# Designing a minibinder against a DUF429 domain-containing protein

The starting design was an 81-residue minibinder that met its target, a DUF429 domain-containing protein from Verrucomicrobiota, through two helices and the long acidic loop between them.

Target sequence: MPKGLYLGVDGCKEGWVAVALHEDGTFCDSMVAKELLVLIDYYSEVKTIGVDMPLDLLNEPTRIADQLVRKELGPKRGRSVFPAIPKFMIEPRWINLGANALNDESRNRFDCAFSRQTINLKKKILEVNQCSLNGSNIIEVHPELCFMHMNNGVPLSYSKKTWNGMQHRLSLLTSTGIKLPNDMGPKTGIISSDDIIDAAAVAWTVRRYAYGKALSYPEDHDSPQIWV

Starting binder sequence: SEEEEKKEKYYALLSILEIKFNNFMFKLDEESEDDDDDDEDEIDEESLSPEDKKFLKIYDEIYEIEADNPEAVAKLLKLLD

In silico complex, binder last:
């Protein structure tokens, strides 16, 4: 099967879902894998991988990238930007401990605690970081920011979990040339629709990145960046 | 420069706000037994206490203040107490 050039990846219950685009930006295929490395190896010809996951962690809890993206998205969509966990939570002595132990240490260091949902991302964040350290060119992308840009800079009104929100996001993807199949086959077709839709939005930004059209938040390369 | 120092302080104050927001979200999560509609879902503002609603209003107000506003730091300090 032909493989795409622009790869967007999102986390899901099953592991990871990827959407690949052809050179012209149209839908090429999708793939689901338990491990990120499996997707990267399958799409070995792609130059850059977009992921909806914090890539560069700081020693302390807050990243300017997250603040800037929240600001762009406004009150409702901006709260969809989960805080990036501090780096210690993915280190060997901490990665396998539960949320209570991690929050006890985080409160001790930073007077800061995190929701279970945020902490539960730690193993996927570790996977992304390991792939990046092993030489994969990975960029961090936030799907809601992608949809805002497809929507002429206006954040979307409906949550992606709602019927209206899902339909609006599908319509925006189609307007950019990304028409997702109605039937995604037996493996991808069981994945939650919002995870697939998010992966497609990430792939859209990867293509913009490849053509030098993507924007970064912040513009400063010395800080963690989120692309759109 | 003086502008660079103001921007640095602006982002330092936003970091303080973000720590407060993280603790607020931890509190809400601790009150929930399950997280089944948890992803990028919105906070159910109607279910919040008056104090928690007030916090969210201040949070949103601070994020409306631009970094290049010459009075940004003074405004943030006033809102953060």
């Amino acid at each position: 099967m032909p493989k795409g050039l622009y790869l967007g990846v999102d986390g899901c219950k099953e592991g990871w879902v990827a959407v690949a685009l052809h050179e012209d930006g149209t839908f090429c295929d999708s793939m689901v894998a338990k491990e990120l490395l499996v997707l990267i190896d399958y799409y070995s010809e792609v130059k850059t991988i977009g992921v909806d996951m914090p890539l560069d962690l700081l020693n302390e809890p807050t990243r300017i990238a997250d603040q800037l993206v929240r600001k762009e998205l406004g009150p409702k969509r901006g709260r969809s930007v989960f805080p990036a966990i501090p780096k210690f939570m993915i280190e060997p002595r901490w990665i396998n401990l539960g949320a209570n132990a991690l929050n006890d240490e985080s409160r001790n260091r930073f007077d800061c605690a995190f929701s279970r949902q945020t902490i539960n991302l730690k193993k996927k964040i570790l996977e992304v970081n390991q792939c990046s350290l092993n030489g994969s060119n990975i960029i961090e992308v936030h799907p809601e920011l992608c949809f805002m840009h497809m929507n002429n800079g206006v954040p979307l009104s409906y949550s992606k979990k709602t019927w209206n929100g899902m339909q609006h996001r599908l319509s925006l993807l189609t307007s950019t040339g990304i028409k997702l199949p109605n039937d995604m086959g037996p493996k991808t077709g069981i994945i939650s629709s919002d995870d697939i839709i998010d992966a497609a939005a990430v792939a859209w930004t990867v293509r913009r990145y490849a053509y030098g059209k993507a924007l970064s938040y912040p513009e400063d390369h010395d800080s963690p960046q989120i692309w759109v | 420069s003086e502008e660079e120092e103001k921007k640095e302080k602006y982002y330092a104050l936003l970091s303080i706000l973000e720590i407060k927001f993280n603790n607020f979200m931890f509190k809400l999560d601790e009150e929930s037994e399950d997280d089944d509609d948890d992803d990028e879902d919105e906070i159910d503002e109607e279910s919040l206490s008056p104090e928690d609603k007030k916090f969210l209003k201040i949070y949103d107000e601070i994020y409306e203040i631009e970094a290049d506003n010459p009075e940004a730091v003074a405004k943030l300090l006033k809102l953060l107490d």

The binder's first helix ran from target T62, Q67 and R70 to the target segment spanning D111 to R116. The loop placed acidic side chains against target R77 and R79, and the second helix lay on target R70, K71, P75 and R79.

All structures and outcomes here are computer predictions, and none was measured. Each round made substitutions in the working design, the best binder so far, and was judged against it.

## Round 1: D39S/L56A/Y59E

D39S/L56A/Y59E was predicted to be very harmful. In the binder's loop, D39 had hydrogen-bonded to target Q117 and rested on target K161, whereas serine only grazed Q117. In the second helix, alanine lost the packing of L56 on target R79. Binder E59 gained a salt bridge to that arginine, which apparently could not offset the losses.

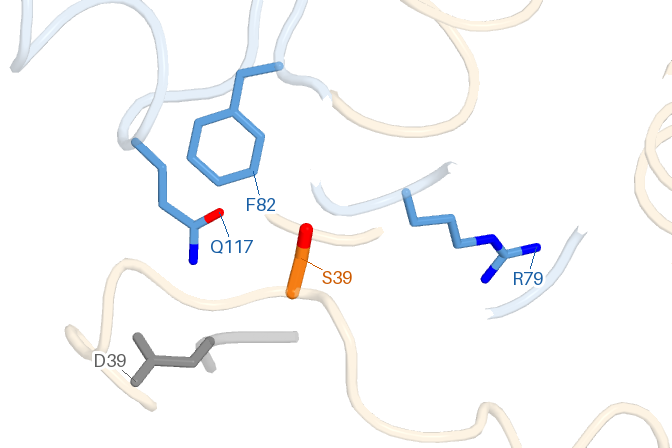
D39S near target R79, F82 and Q117, with the old binder overlaid on the new pose, the old side chain gray, the new one orange and target residues blue. Here and below, any dashes link polar atoms that lie close in one sampled model; only those that persist from model to model count as bonds in the text.

## Round 2: E33P/E42F

The loop substitutions E33P/E42F were predicted to be harmful. Binder position 33 had no lasting target contact before or after. Binder E42 had formed a salt bridge with target R77, which uncharged phenylalanine could not keep. Binder D41 took over the pairing, so the cost may have come from a rearranged loop or from proline's stiffness.

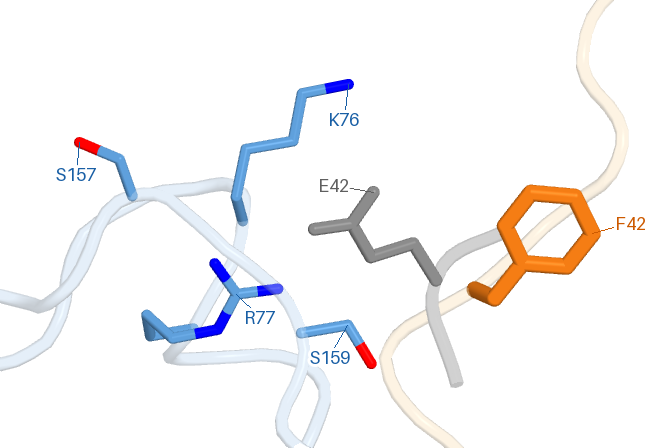
E42F with target K76, R77, S157 and S159.

## Round 3: D39Y/E40L/Y63G

The prediction for D39Y/E40L/Y63G was a large loss. Tyrosine at binder position 39 gave up the hydrogen bond to target Q117, and the neighboring leucine only brushed the target. Glycine removed the ring that binder Y63 had laid on target R70 and K71, and the backbone hydrogen bond to K71 went too. Glycine may also have loosened the second helix.

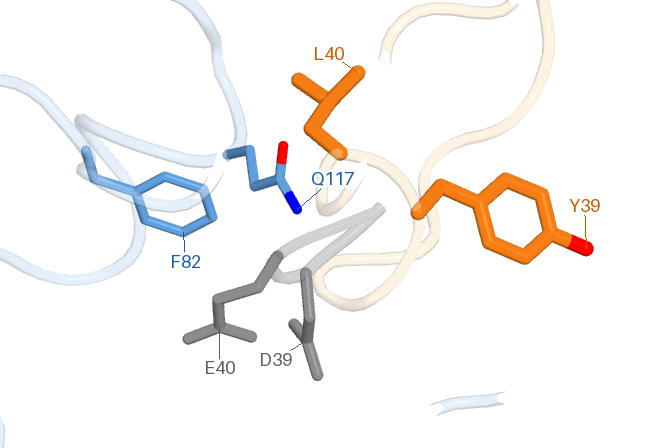
D39Y and E40L near target F82 and Q117, with the old binder overlaid on the new pose.

## Round 4: S15E/I19M/D38K

S15E/I19M/D38K was predicted to be strongly harmful. In the binder's first helix, S15 had hydrogen-bonded to target T62 and Q67, and the longer glutamate made only glancing contact. Binder M19 added packing on target F110, and binder K38 made a backbone hydrogen bond to target Q117. However, binder E42 lost its salt bridge to target R77, and the lost polar contacts plausibly outweighed the gains.

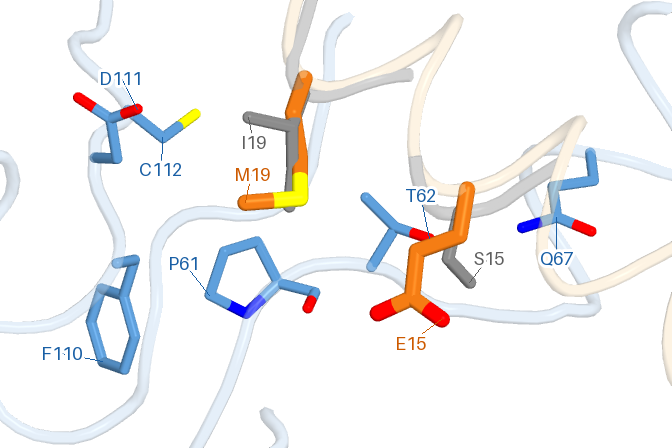
I19M and S15E with target T62, Q67, F110 and C112.

## Round 5: F21V/E40P/L56I

F21V/E40P/L56I was predicted to be harmless, but brought no gain and was not kept. Valine lost the packing of binder F21 on target R70, and isoleucine at binder position 56 only skimmed target R79. In the loop, binder P40 settled against target F82. Either the lost contacts mattered little or the proline compensated for them.

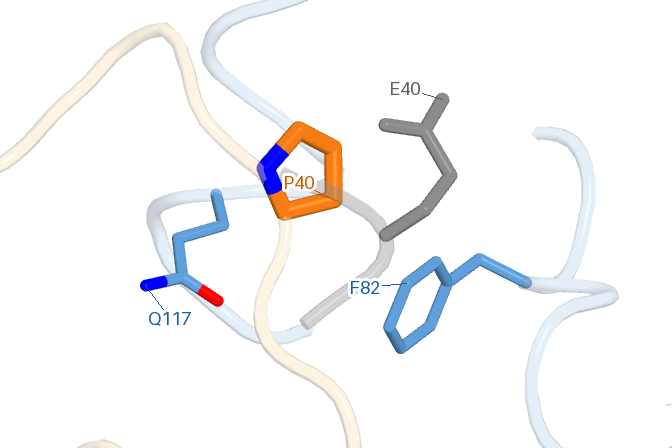
E40P near target F82 and Q117, with the old binder overlaid on the new pose.

## Round 6: F21E/L56D

F21E/L56D was predicted to be severely harmful, and the binder could no longer be placed reliably. Binder F21 and L56 had lain against target R70 and R79, so acids might have seemed suitable partners. Since valine and isoleucine had been tolerated, these positions may need nonpolar side chains, perhaps to support the binder's own fold.

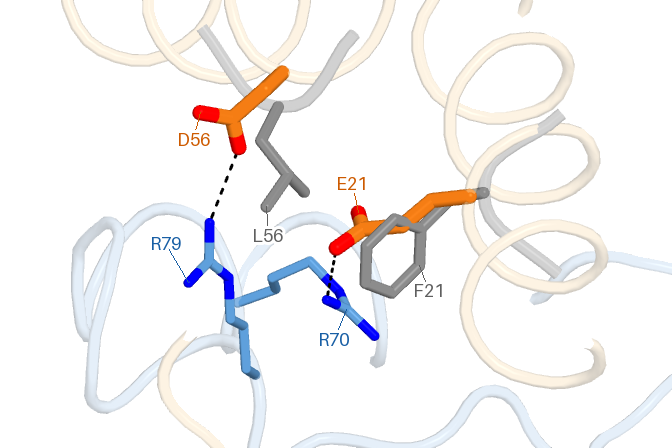
F21E and L56D with target R70 and R79.

## Round 7: S15T/I19V/E42R

For S15T/I19V/E42R, the predicted effect was harmful. Binder T15 kept the hydrogen bond to target Q67 but not the one to T62, while binder V19 still rested on target C112. Arginine at binder position 42 reversed the charge that had paired with target R77 and found no stable partner. Either lost polar contact could have contributed.

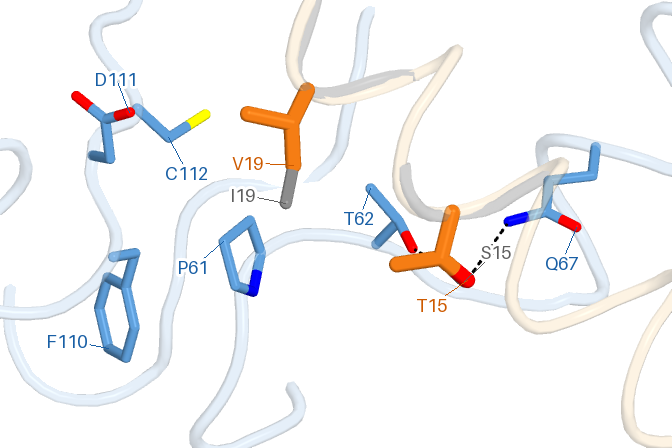
I19V and S15T with target T62, Q67, F110 and C112.

## Round 8: D36E/D37E

D36E/D37E was predicted to be helpful and became part of the working design. Both substitutions lengthened a side chain in the binder's loop while preserving its negative charge. Neither position held a lasting target contact before or after, so the contacts do not explain the gain.

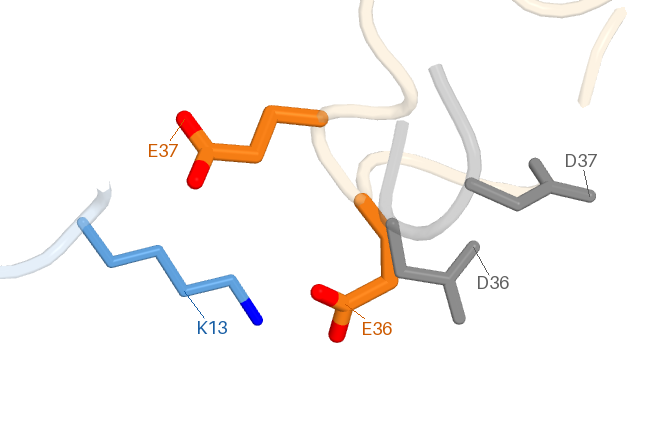
D36E and D37E with target K13, the old binder overlaid on the new pose.

## Round 9: F26W/D60E

F26W/D60E was predicted to do substantial harm. Binder F26 had packed on target N103, A113 and F114, and tryptophan extended this to target A99, N100 and R116, although binder N22 lost its hold on F114. In the second helix, binder D60 had lain on target P75 and formed a salt bridge with target R79, and glutamate did neither. The larger ring may have displaced its neighbors, or the longer acid may have fitted poorly.

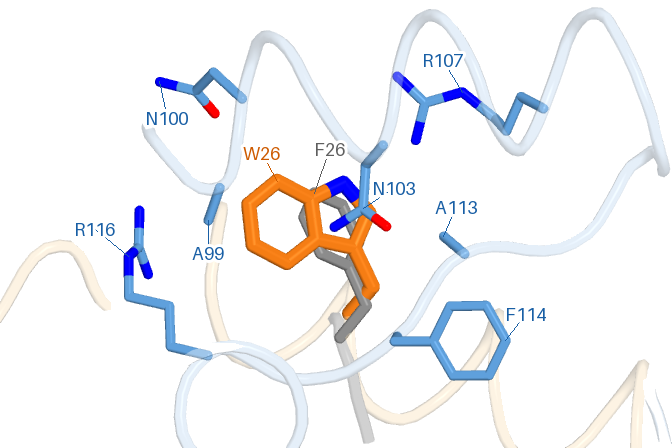
F26W with target A99, N100, N103, A113, F114 and R116.

## Round 10: E18R/Y59D/Y63K

With E18R/Y59D/Y63K, the prediction was very harmful and gave no dependable binding pose. All three binder residues had engaged target R70: E18 through a salt bridge, Y59 through a hydrogen bond and Y63 through packing. Placing arginine and lysine beside target R70 and K71 probably introduced repulsion while also removing those contacts.

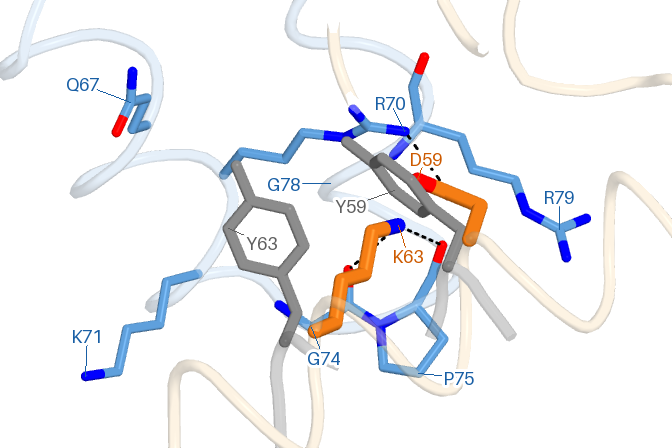
Y63K and Y59D with target Q67, R70, K71, P75 and R79.

## Round 11: D35P/E37R/Y63F

D35P/E37R/Y63F was predicted to be harmless, and the working design stayed as it was. Binder F63 reproduced the tyrosine's packing on target R70 and K71 and its backbone hydrogen bond, suggesting that the hydroxyl was dispensable. The binder's loop swapped partners: proline lost the salt bridge from D35 to target R116, R37 made a backbone hydrogen bond to target Q117, and D38 replaced D39 opposite target K161.

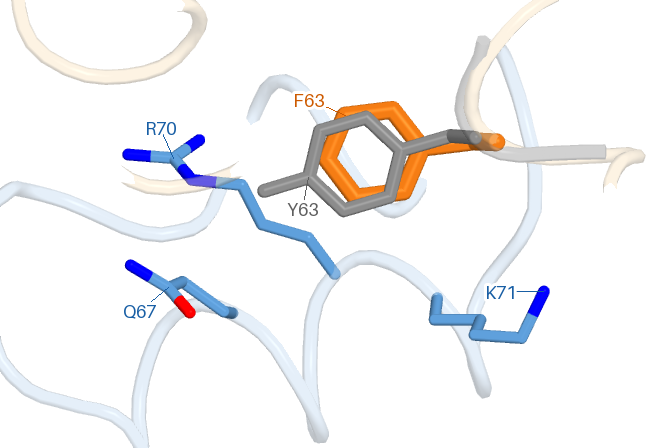
Y63F with target Q67, R70 and K71.

## Round 12: D60P/Y63F

D60P/Y63F was predicted to be highly harmful. Proline removed the salt bridge from binder D60 to target R79, and binder F63 shifted from target R70 toward G74 and P75. Binder S15 also lost its hydrogen bond to target Q67. Because Y63F had been tolerated in round 11, the likelier cause was proline, which lacks the charge and tends to distort helices.

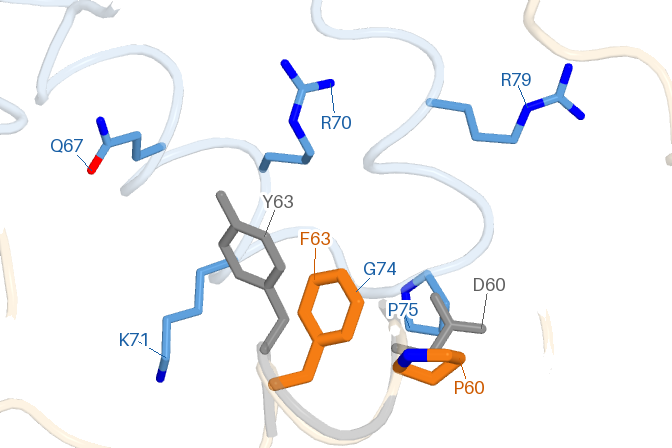
Y63F and D60P with target R70, K71, G74, P75 and R79.

## Round 13: E18K/E45I/E64D

A large predicted loss followed E18K/E45I/E64D, with no credible placement of the binder. Binder E18 and E45 had formed salt bridges with target R70 and R79, respectively, which neither lysine nor isoleucine could supply. Binder E64 had only grazed target P75. As in round 10, a positive charge facing target R70 was a plausible contributor.

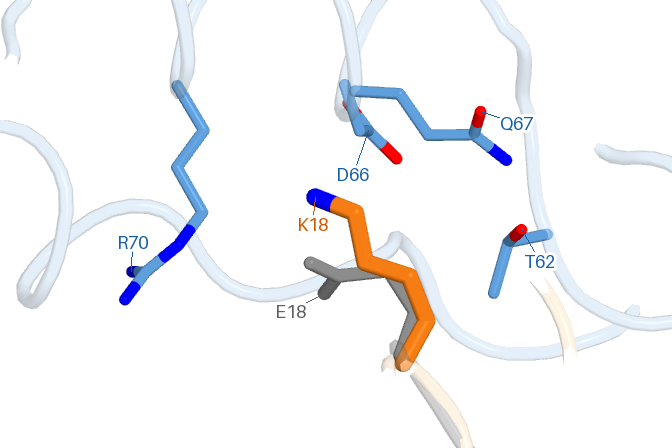
E18K with target T62, D66, Q67 and R70.

## Round 14: I19L/N23Q/E42S

I19L/N23Q/E42S was predicted to be very harmful, leaving the binder's position uncertain. Binder I19 had rested on target C112, and binder N23 had hydrogen-bonded to the backbone of target D111 and A113. Such bonds depend on precise reach, so glutamine may have been too long. Serine also removed the charge with which binder E42 had engaged target R77, and the effects could not be separated.

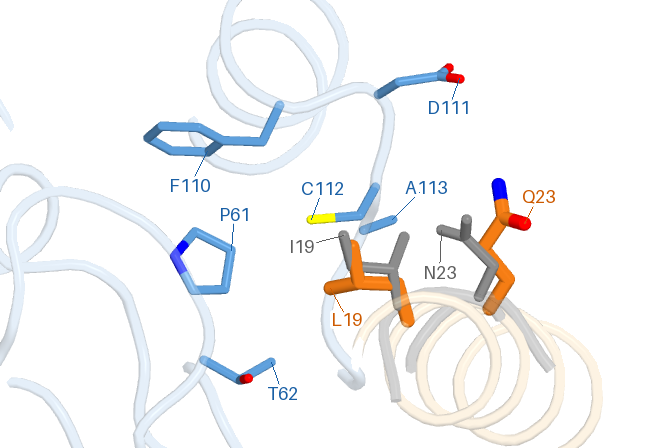
I19L and N23Q with target F110, D111, C112 and A113.

## Round 15: D29N/E45Y

D29N/E45Y was predicted to be strongly harmful. Binder D29, in the first helix, had held target R116 through a salt bridge and hydrogen bonds. Asparagine, similar in shape but neutral, kept only the packing on target S115. Tyrosine lost the salt bridge from binder E45 to target R79. Both losses suggested that these arginines favor a negatively charged partner.

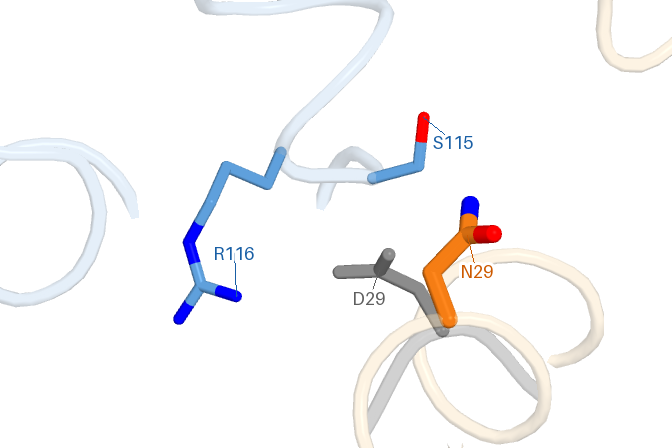
D29N with target S115 and R116.

## Round 16: S15F/E37K

The pair S15F/E37K was predicted to be highly harmful. Binder F15 packed on target T62 but could not make serine's hydrogen bonds to target T62 and Q67. Binder K37 only brushed target Q117, and binder D39 lost its salt bridge to target K161. A positive residue at position 37 had been tolerated in round 11, which made the bulky phenylalanine the stronger suspect.

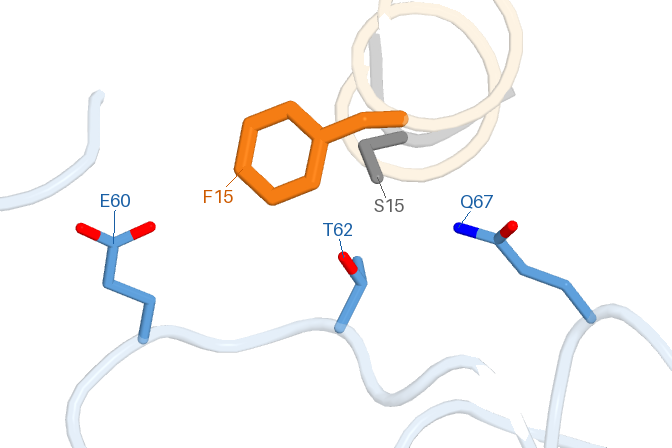
S15F with target E60, T62 and Q67.

## Round 17: E18D/E33G/A67G

E18D/E33G/A67G was predicted to be helpful and was carried forward. Binder D18 kept the salt bridge to target R70 and the packing on target T62, and added a hydrogen bond to target Q67. The glycines, both in binder loops, lightly touched target R116 and K71. Binder E64 gained packing on target P75, while binder Y59 and Y63 lost hydrogen bonds to target R70 and K71, respectively. The shorter acid may have fitted better, though added loop flexibility could also have contributed.

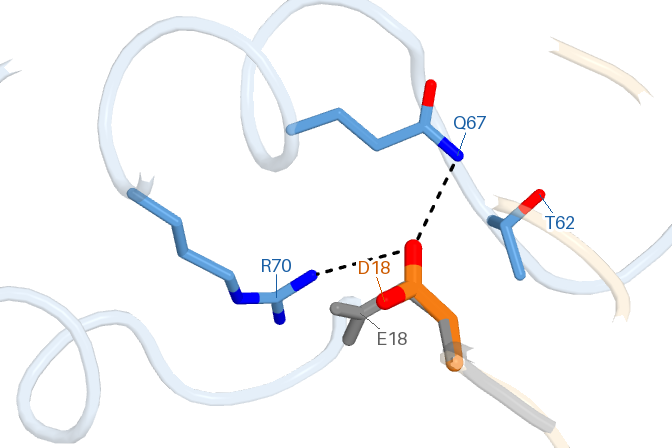
E18D with target T62, Q67 and R70.

## The final design

The best design carried E18D/E33G/D36E/D37E/A67G. Its predicted binding was far better than that of the starting design, and its interface was modelled with confidence.

Final binder sequence: SEEEEKKEKYYALLSILDIKFNNFMFKLDEESGDDEEDDEDEIDEESLSPEDKKFLKIYDEIYEIEGDNPEAVAKLLKLLD

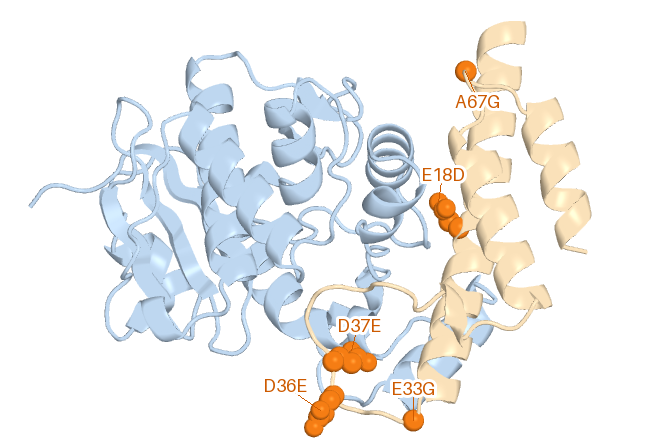
The whole final complex, with the target pale blue, the binder pale orange and the side chains that differ from the start as orange spheres.

## What this target wants from a binder

The predictions favored acids facing the target's basic residues: binder D18 at target R70, D29 at R116, E42 at R77, E45 and D60 at R79, and D39 or its neighbor D38 at K161. Length appeared to matter too, with aspartate in the favored design at binder positions 18 and 60. Because substitutions came in groups, these individual preferences remain inferences.

Along the binder's first helix, the predictions favored a small serine at position 15 for target T62 and Q67, and asparagine at 23 for the backbone of target D111 and A113. Binder I19, N22 and F26 supplied packing around target C112 to F114. Binder position 63 suited an aromatic ring, tyrosine or phenylalanine, against target R70 and K71, while positions 21 and 56 tolerated other nonpolar residues.

The predictions argued against positive charges near target R70, removing the acids that paired with target R77, R79 or R116, larger side chains at binder position 15, proline at 60, and acids at 21 and 56 together. The binder's loop from position 33 to 37 was more forgiving, and retained substitutions there made little direct contact with the target.